# Reading the interface between a minibinder and a DNA gyrase inhibitor

The surface covered by this binder lay on a DNA gyrase inhibitor from Bacillales. It consisted of a helix bearing both hydrophobic and acidic side chains, flanked by loops with further charged groups. The binder was a helical miniprotein of 94 residues that met this surface with its second, third and fourth helices.

Target sequence: MKIKIENLPNYHIAYVRQVGPYGPQNAQTMGKLKNWAKDNNLLHEKAIILGIAQDHPDTTPPEKCRYDACLVISNNYEIDEAVSKSELPGGKYAIYKVKHTAEDIQQAWDEIFTELLNSGYQIDDRSIFERYSIELVEQDYCEICVPVK

Starting binder sequence: SRRRRLQRKLRRIIRELLKDVLRQLKKDGASESIIDTRKKYRDATMEELRQGNERVAHTYLMGLFYHLRKFGASPEALEFVAEAMREAEEFLKQ

Predicted starting complex, target first:
């Protein structure tokens, strides 16, 4: 279970935000993003989809939790009113490959910060996100990406 | 400055909460490895606060919360760290 270090470009993202309890609704929100991407001919085999839980469920009332389902887009892509646009800074990230199950994802979150801490990586002040490439998801994997200095 | 005063307040609060967590773990007989990991989280959190990196400090608190949950810490210990996380979150909203 190895951490891979990867330099990422700046990501320009189109996203759909869900406000409410994390869980089954996250899949509905991701479906809405994927339908938008499909309708705009953006859901190709090299598409990169991100999931960002903006709020921690143990410190935030469930009805206020924000989940962002994101598609990486080109920097000059013109979105419509169905989605919002933002940017995630690039640079060095620690990439943790994990089996795409709720249990294995939770276990990875339970362990990744301790592994980074004990390995001497310094976490950077940028967003942490889950990354889903079509190829990895078809193999039942996804990635947790933690920015490092 | 106002930011530095708020940072000192947050550091003081987090230090006291983590001190209480560590005392309870010692009473419960936690292994040296578990205690040492939690001390590393405390030190990393405090260093990031000293540097003004409040979001990174919050990330280390989140890691500490997950570690406490994984190793069966009491609901009280989890709540202490959750309160420190909430204080950091309120600071970041400003």
């Amino acid at each position: 279970m190895k951490i891979k270090i990867e330099n990422l470009p700046n990501y320009h993202i189109a996203y759909v935000r869900q406000v409410g309890p994390y869980g089954p609704q996250n899949a509905q929100t991701m479906g809405k993003l994927k339908n938008w991407a499909k309708d705009n001919n953006l859901l190709h085999e090299k598409a990169i989809i991100l999931g960002i839980a903006q709020d921690h469920p143990d410190t935030t009332p469930p009805e206020k939790c924000r989940y962002d389902a994101c598609l990486v887009i080109s920097n000059n892509y013109e979105i419509d009113e169905a989605v919002s646009k933002s940017e995630l800074p690039g640079g060095k990230y620690a990439i943790y490959k994990v089996k795409h199950t709720a249990e294995d994802i939770q276990q990875a979150w339970d362990e990744i910060f301790t592994e980074l801490l004990n390995s001497g990586y310094q976490i950077d002040d940028r967003s942490i996100f889950e990354r889903y490439s079509i190829e990895l998801v078809e193999q039942d994997y996804c990635e947790i990406c933690v920015p490092v200095k | 400055s106002r930011r530095r005063r708020l940072q000192r307040k947050l550091r003081r609060i987090i230090r006291e909460l983590l001190k209480d967590v560590l005392r309870q773990l010692k009473k419960d007989g936690a292994s040296e490895s578990i205690i040492d990991t939690r001390k590393k989280y405390r030190d990393a959190t405090m260093e990031e606060l000293r540097q003004g990196n409040e979001r990174v400090a919050h990330t280390y608190l989140m890691g500490l919360f997950y570690h406490l949950r994984k190793f069966g810490a009491s609901p009280e210990a989890l709540e202490f760290v959750a309160e420190a996380m909430r204080e950091a979150e309120e600071f970041l909203k400003q």

All structures and binding outcomes here came from computed models of the complex, and none was measured. Each mutant was made from the best design so far, called the baseline, and compared with it.

## The target's helix and its His56 loop

The predicted effect of Y41F on affinity was an improvement over the starting design. In the binder's second helix, Tyr41 had rested against target Phe113, Thr114 and Leu117 and formed hydrogen bonds with Thr114. Phenylalanine, which lacks the hydroxyl, kept the packing and gave up those bonds. Binder His67 now bonded to Thr114 instead, and binder Lys70 settled against target Glu111. The ring was probably what this largely hydrophobic patch needed, since another residue could satisfy the threonine. Y41F became part of the baseline.

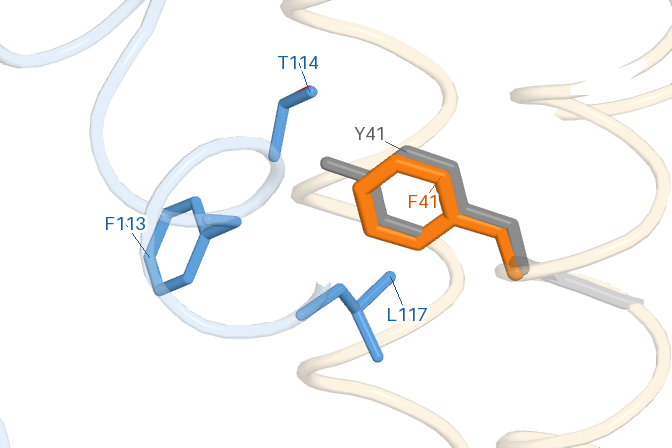
Y41F beside target Phe113, Thr114 and Leu117, with the old side chain in gray, the new one in orange and target residues in blue. Each close-up shows one of several predicted models, with close polar atoms joined by dashes; some don't hold up in repeat predictions, and the text doesn't count them.

The Y66E mutant was dropped, with far worse predicted binding. From the third helix, binder Tyr66 had touched target His56, Trp109, Asp110 and Phe113, spanning the loop and the helix. The mutant could not be placed reliably, so its contacts were unknown. A likely explanation was that glutamate removed a broad aromatic surface while bringing negative charge close to Asp110.

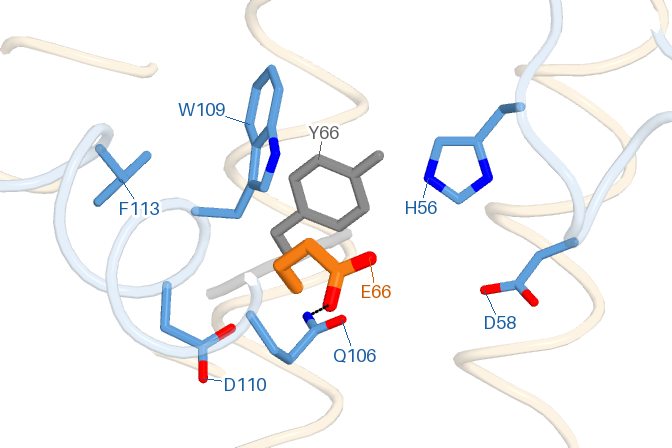
Y66E among target His56, Asp58, Gln106, Trp109, Asp110 and Phe113.

In models of the complex, the mutant carrying M62K and M85I bound far less favorably than the baseline. Binder Met62, in the third helix, had lain against target His56 and Phe113, while binder Met85, in the fourth, had met target His56 and Thr59. No dependable arrangement emerged for the mutant. Burying a lysine's charge may have been costly, and branched isoleucine may have lacked methionine's reach, but the two effects could not be separated.

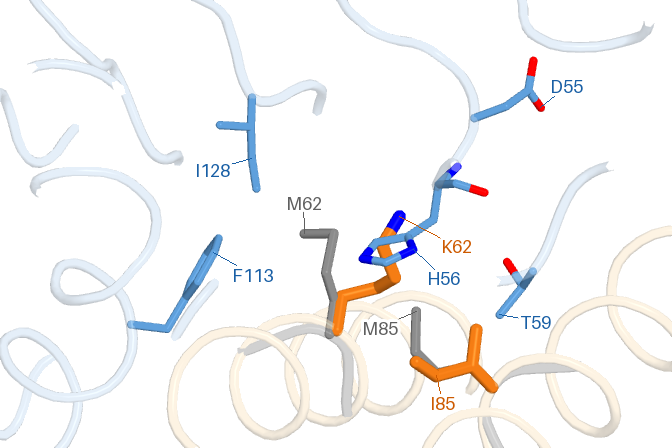
M62K and M85I, overlaid on the earlier design's pose, near target His56, Thr59 and Phe113.

Together, Y66S and M85S were expected to leave the binder much less able to bind the target. Both original side chains had leaned on target His56, and the tyrosine had also covered part of the target's helix. Serine is too small to fill either space, so lost packing was a plausible cause. The modelling gave no trustworthy complex in which to check this or to divide the blame.

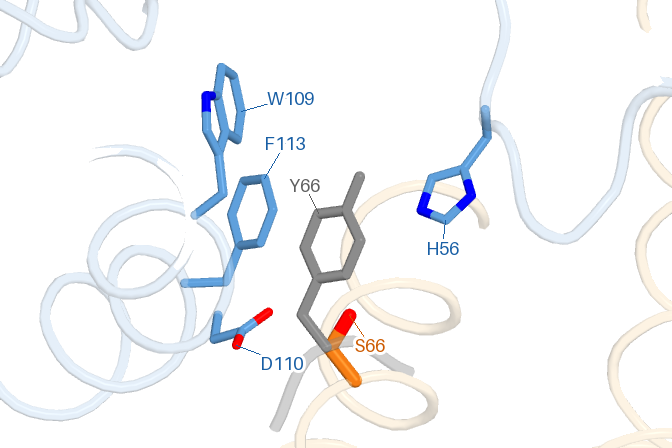
Y66S with target His56, Trp109, Asp110 and Phe113.

With H67F, the binder was predicted to hold the target far less firmly. His67, in the binder's third helix, had acquired its hydrogen bond to target Thr114 when Y41F was introduced. Phenylalanine offers a ring without any hydrogen-bonding atoms, and the mutant's position on the target became uncertain. This suggested that the threonine still needed a polar partner, although the larger ring might also have fitted poorly.

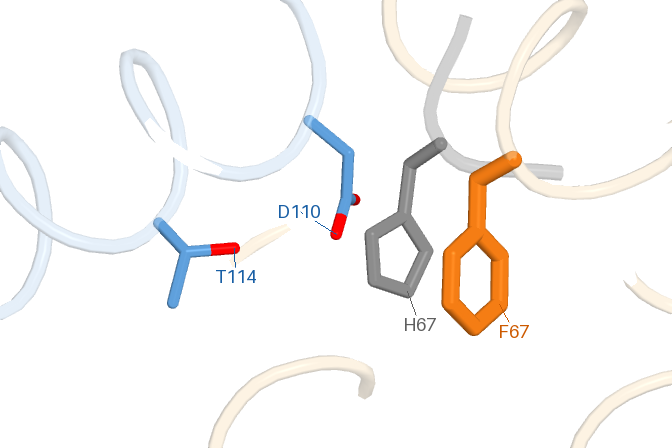
H67F next to target Asp110 and Thr114.

## The target's Asp125 loop and the neighboring helix

For V56A with A82I, computed affinity improved on the baseline. Binder Val56, early in the third helix, had contacted target Ile123, Asp124 and Asp125. Alanine touched only Asp125, but added a backbone hydrogen bond to it. Binder Arg55 exchanged its salt bridge with Asp125 for a backbone hydrogen bond and reached target Arg126, while binder Asn53 also came against Asp125.

A smaller side chain may have let the aspartate approach the start of the helix, where free backbone amides suit a negative charge. In the fourth helix, binder residue 82 only grazed target Asp58 and Thr59, both before and after. Neither mutation could be credited alone, and both were carried forward.

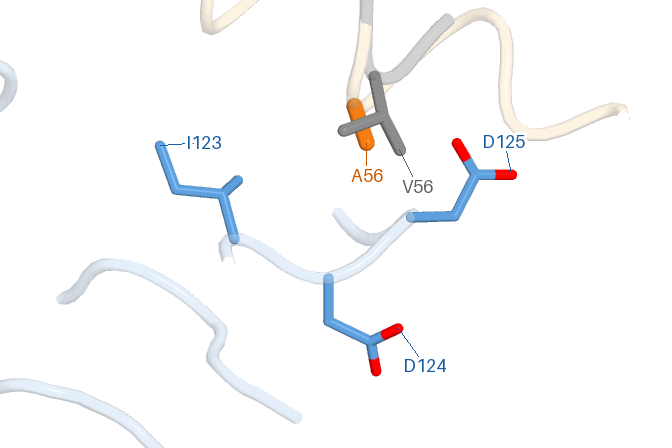
V56A alongside target Ile123, Asp124 and Asp125.

The mutant combining F41L and Y66H was discarded, as its modelled binding was far worse. Binder Leu41 still reached target Leu117 but no longer met Phe113 or Thr114. Binder His66 kept contact with target Trp109 and made a hydrogen bond to Gln106, yet lost the tyrosine's contacts with target His56, Asp110 and Phe113. Binder His67 also lost its bond to Thr114, while binder Lys70 gained contact with Asp110. Shrinking both aromatic residues apparently left too little cover over Phe113.

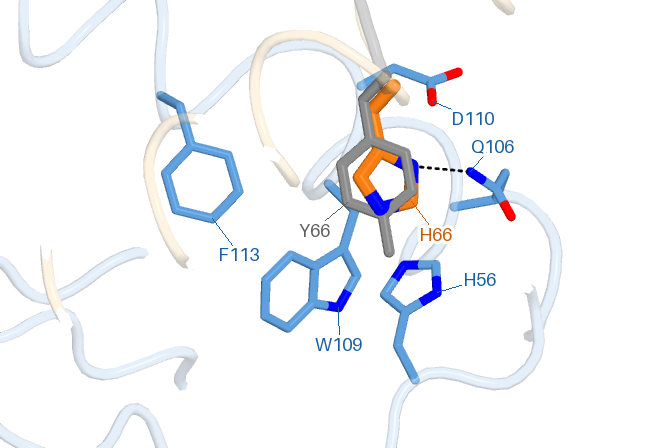
Y66H among target His56, Gln106, Trp109, Asp110 and Phe113.

In the simulated complex, the A56V mutant bound about as favorably as the baseline. Restoring valine recovered contact with target Ile123 and the salt bridge from binder Arg55 to target Asp125, at the cost of the backbone hydrogen bonds and the new packing by binder Asn53 and Arg55. The two arrangements seemed similarly good, which cautioned against crediting alanine for the earlier gain. Binder Ile82 may have contributed, though its sparse contacts did not explain how. The baseline kept Ala56.

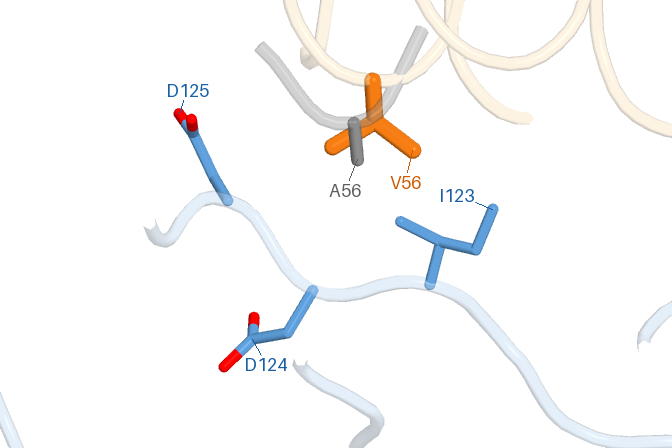
A56V facing target Ile123, Asp124 and Asp125.

The pairing of Y60F and R86I was predicted to leave the binder far less able to bind. In the third helix, binder Phe60 preserved the tyrosine's packing against target Leu117 and Ile123 but lost its hydrogen bond to the Ile123 backbone. In the fourth, binder Ile86 touched target Thr59 as arginine had. Binder Ala56 also stopped packing against target Asp125. The hydroxyl may have helped anchor this loop, although an effect of R86I could not be excluded.

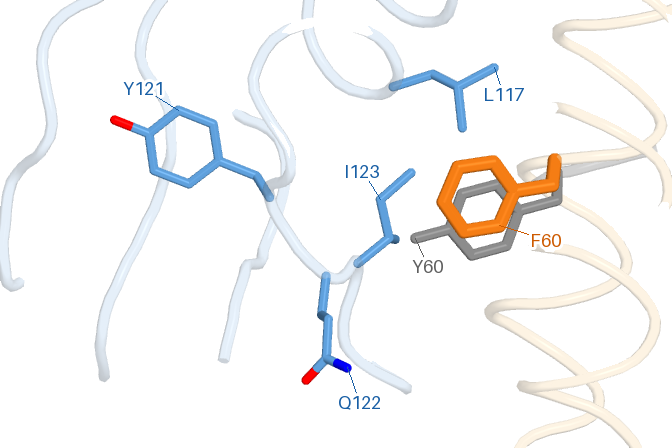
Y60F near target Leu117, Tyr121, Gln122 and Ile123.

With A56K and Y60F, the modelled binder held the target much less firmly and had no well-defined placement. The binder's Tyr60 hydroxyl was again missing, and a long lysine replaced the alanine beside target Asp125. Lysine might have complemented that acidic loop, but it could also have crowded the backbone contact. Two poor results sharing Y60F cast suspicion on that mutation without isolating it.

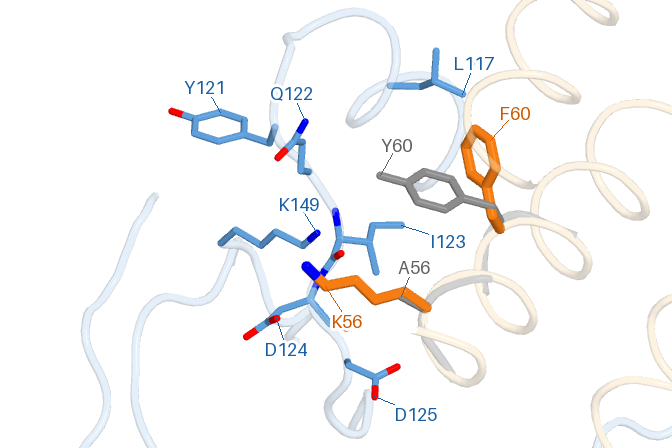
A56K and Y60F, superimposed on the earlier design's pose, with target Leu117, Ile123, Asp124, Asp125 and Lys149.

## The hydrophobic patch and its charged borders

Predicted affinity for F41M with R69Q fell far below the baseline. Binder Phe41 had covered target Phe113, Thr114 and Leu117, and binder Arg69, in the third helix, had formed salt bridges with target Asp58 and Asp110. Methionine lacks the flat ring, and glutamine lacks the positive charge that linked those acids. Either loss could have mattered, and the mutant's model was too uncertain to distinguish them.

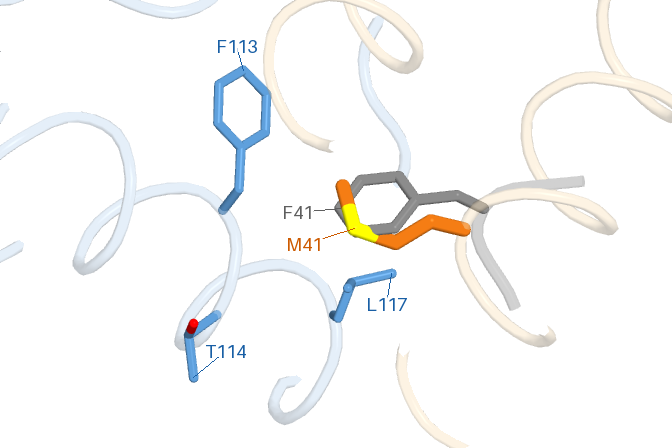
F41M beside target Phe113, Thr114 and Leu117.

The mutant bearing E48R and E89L was set aside, with computed binding that was far weaker. Binder Glu48, in the second helix, had paired with target Lys149, while binder Glu89, in the fourth, had touched and hydrogen-bonded to target Thr59. No convincing bound arrangement was found. Arginine would have faced a like charge and leucine could not have kept the hydrogen bond, so both borders of the interface may have suffered.

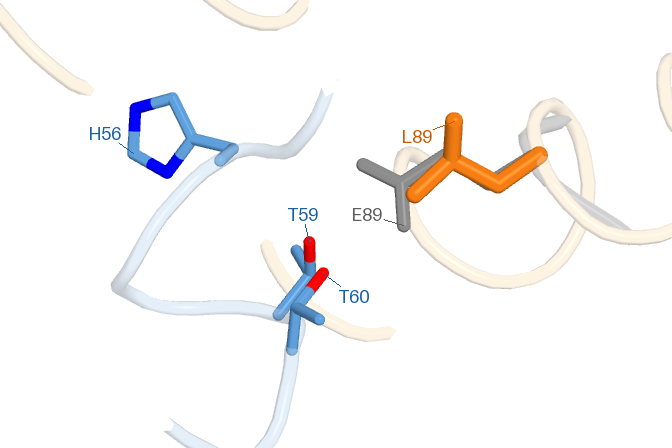
E89L, placed on the earlier design's pose, near target His56, Thr59 and Thr60.

In simulations, the mutant with E48Q and G52F bound about as favorably as the baseline, which stayed unchanged. Binder Gln48 replaced the salt bridge to target Lys149 with a hydrogen bond. In a binder loop, Gly52 had only brushed target Asp125, and phenylalanine there found no consistent partner. Binder Ala56 lost its packing against Asp125. A neutral polar partner therefore seemed adequate for Lys149, at least in this combination.

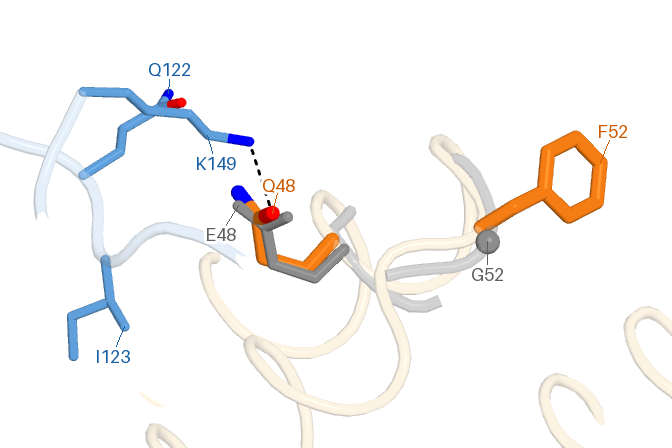
E48Q and G52F with target Gln122, Ile123 and Lys149.

On its own, F41L was expected to leave the binder less able to bind. Leucine again retained target Leu117 while losing Phe113 and Thr114. The bond from binder His67 to Thr114 disappeared, as did the packing of binder Ala56 against target Asp125. Hydrophobicity alone thus appeared insufficient without the reach of a ring. The decline was smaller than when Y66H accompanied F41L, implying that replacing binder Tyr66 had added damage of its own.

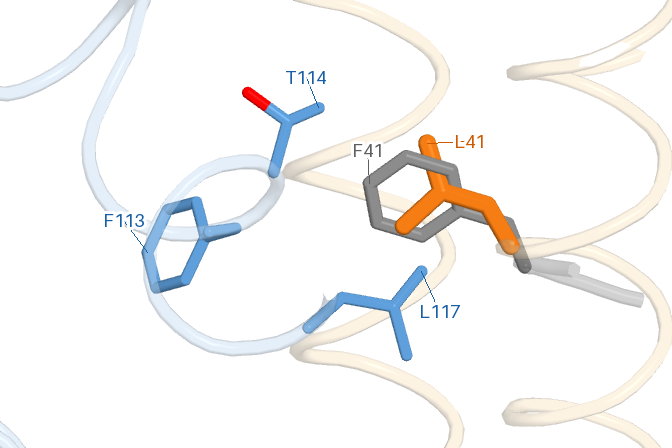
F41L next to target Phe113, Thr114 and Leu117.

## The target's acidic residues and flanking loops

With A56E, the binder held the target less firmly in the prediction. Glutamate gained a salt bridge to target Lys149, but it also pressed against the like charges of target Asp124 and Asp125. The backbone hydrogen bonds from binder residues 55 and 56 were lost, along with the packing of binder Asn53 on Asp125 and of binder Arg55 on target Arg126. New contacts from binder Lys70 to target Asp110 and from binder Ile82 to target Asp58 did not compensate. Since valine had given up the same backbone bonds without penalty, charge repulsion was the likelier cause.

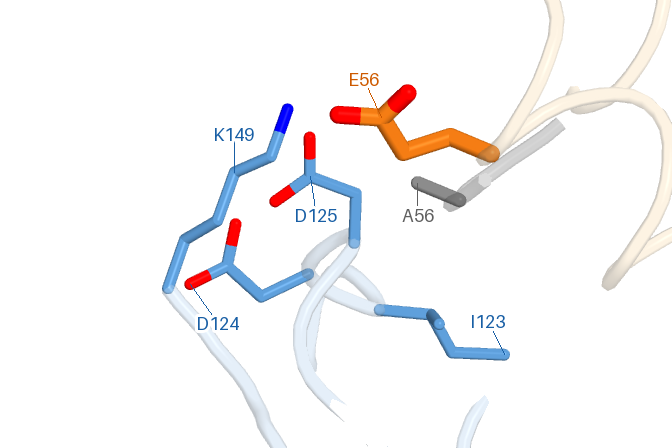
A56E among target Ile123, Asp124, Asp125 and Lys149.

The affinity computed for E48W with K70Y showed a steep decline from the baseline. Binder Glu48 had formed a salt bridge with target Lys149, and binder Lys70, in the third helix, had formed one with target Glu111. Bulky, uncharged rings could preserve neither, and the complex could not be modelled with confidence. Given the earlier tolerance of glutamine at position 48, tryptophan's bulk or the change at position 70 seemed more suspect than the loss of glutamate's charge.

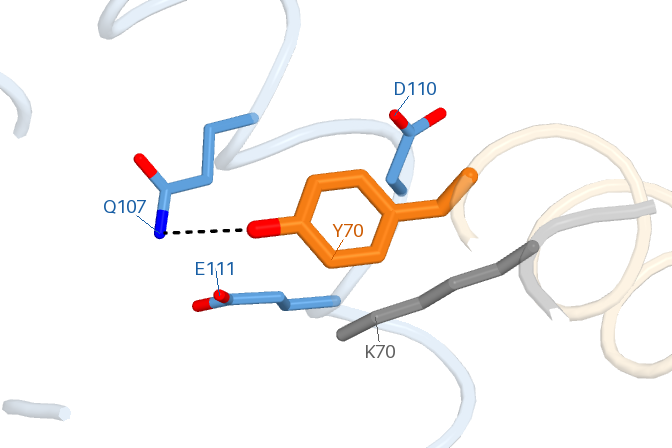
K70Y alongside target Gln107, Asp110 and Glu111.

The N53A and M85E double mutant was rejected, being predicted to bind far worse. Asn53, in a binder loop, had rested on target Asp125, and binder Met85 on target His56 and Thr59. The mutant's own contacts could not be established. The Asn53 contact had been lost without cost in A56V, which pointed tentatively to glutamate being a poor substitute for nonpolar methionine. However, asparagine might also have supported the shape of its own loop.

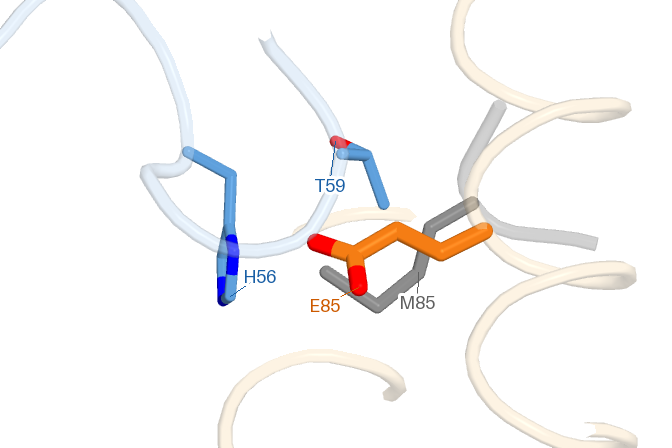
M85E facing target His56 and Thr59.

In the computed complex, the Y60K mutant bound far less favorably than the baseline. Binder Tyr60 had laid its ring against target Leu117 and Ile123 while hydrogen-bonding to the Ile123 backbone. With lysine, no reliable binding mode was found. A flexible, charged chain probably suited these hydrophobic neighbors poorly and could not reproduce the tyrosine's combination of packing and a well-placed hydroxyl.

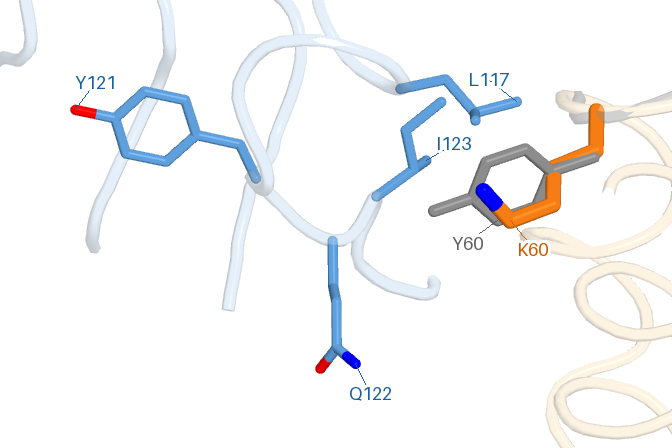
Y60K, overlaid on the earlier design's pose, with target Leu117, Tyr121, Gln122 and Ile123.

## The interface as a whole

The best design carried Y41F, V56A and A82I. It was predicted to bind far better than the starting design, and its interface was modelled with confidence.

Final binder sequence: SRRRRLQRKLRRIIRELLKDVLRQLKKDGASESIIDTRKKFRDATMEELRQGNERAAHTYLMGLFYHLRKFGASPEALEFVIEAMREAEEFLKQ

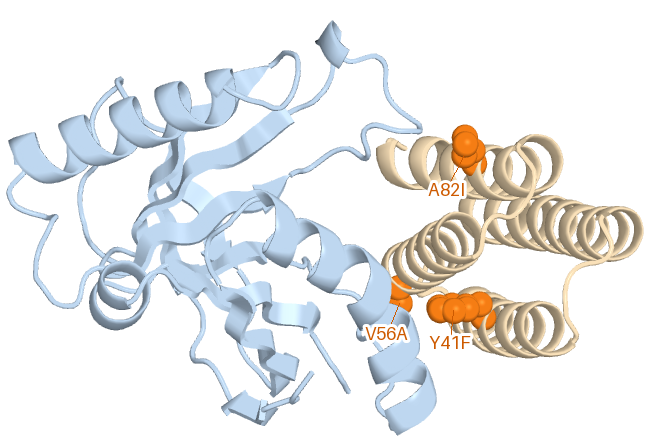
The final complex, with the target in pale blue, the binder in pale orange and the side chains changed by Y41F, V56A and A82I as orange spheres.

The predictions favored aromatic cover over the target's hydrophobic patch. On the binder, this meant phenylalanine at 41 against target Phe113 and Leu117, tyrosine at 60 against target Leu117 and Ile123, and tyrosine at 66 between target His56 and the helix. Histidine at binder position 67 supplied a polar partner for target Thr114. The best design also kept methionines at 62 and 85 beside target His56, although these were only ever changed in double mutants.

Around that core, the models favored complementary polar groups: binder Arg69 and Lys70 toward target Asp58, Asp110 and Glu111, glutamate or glutamine at binder position 48 toward target Lys149, and binder Glu89 toward target Thr59. This evidence likewise came from paired mutations. With isoleucine at binder position 82, either alanine or valine served at 56.

The clearest changes to avoid, according to the predictions, were acidic residues at binder positions 56 and 66, lysine at 60, leucine in place of the ring at 41, and phenylalanine at 67. Hydroxyl groups had to be judged site by site, since removing one helped at 41 but was part of both poor outcomes involving Y60F.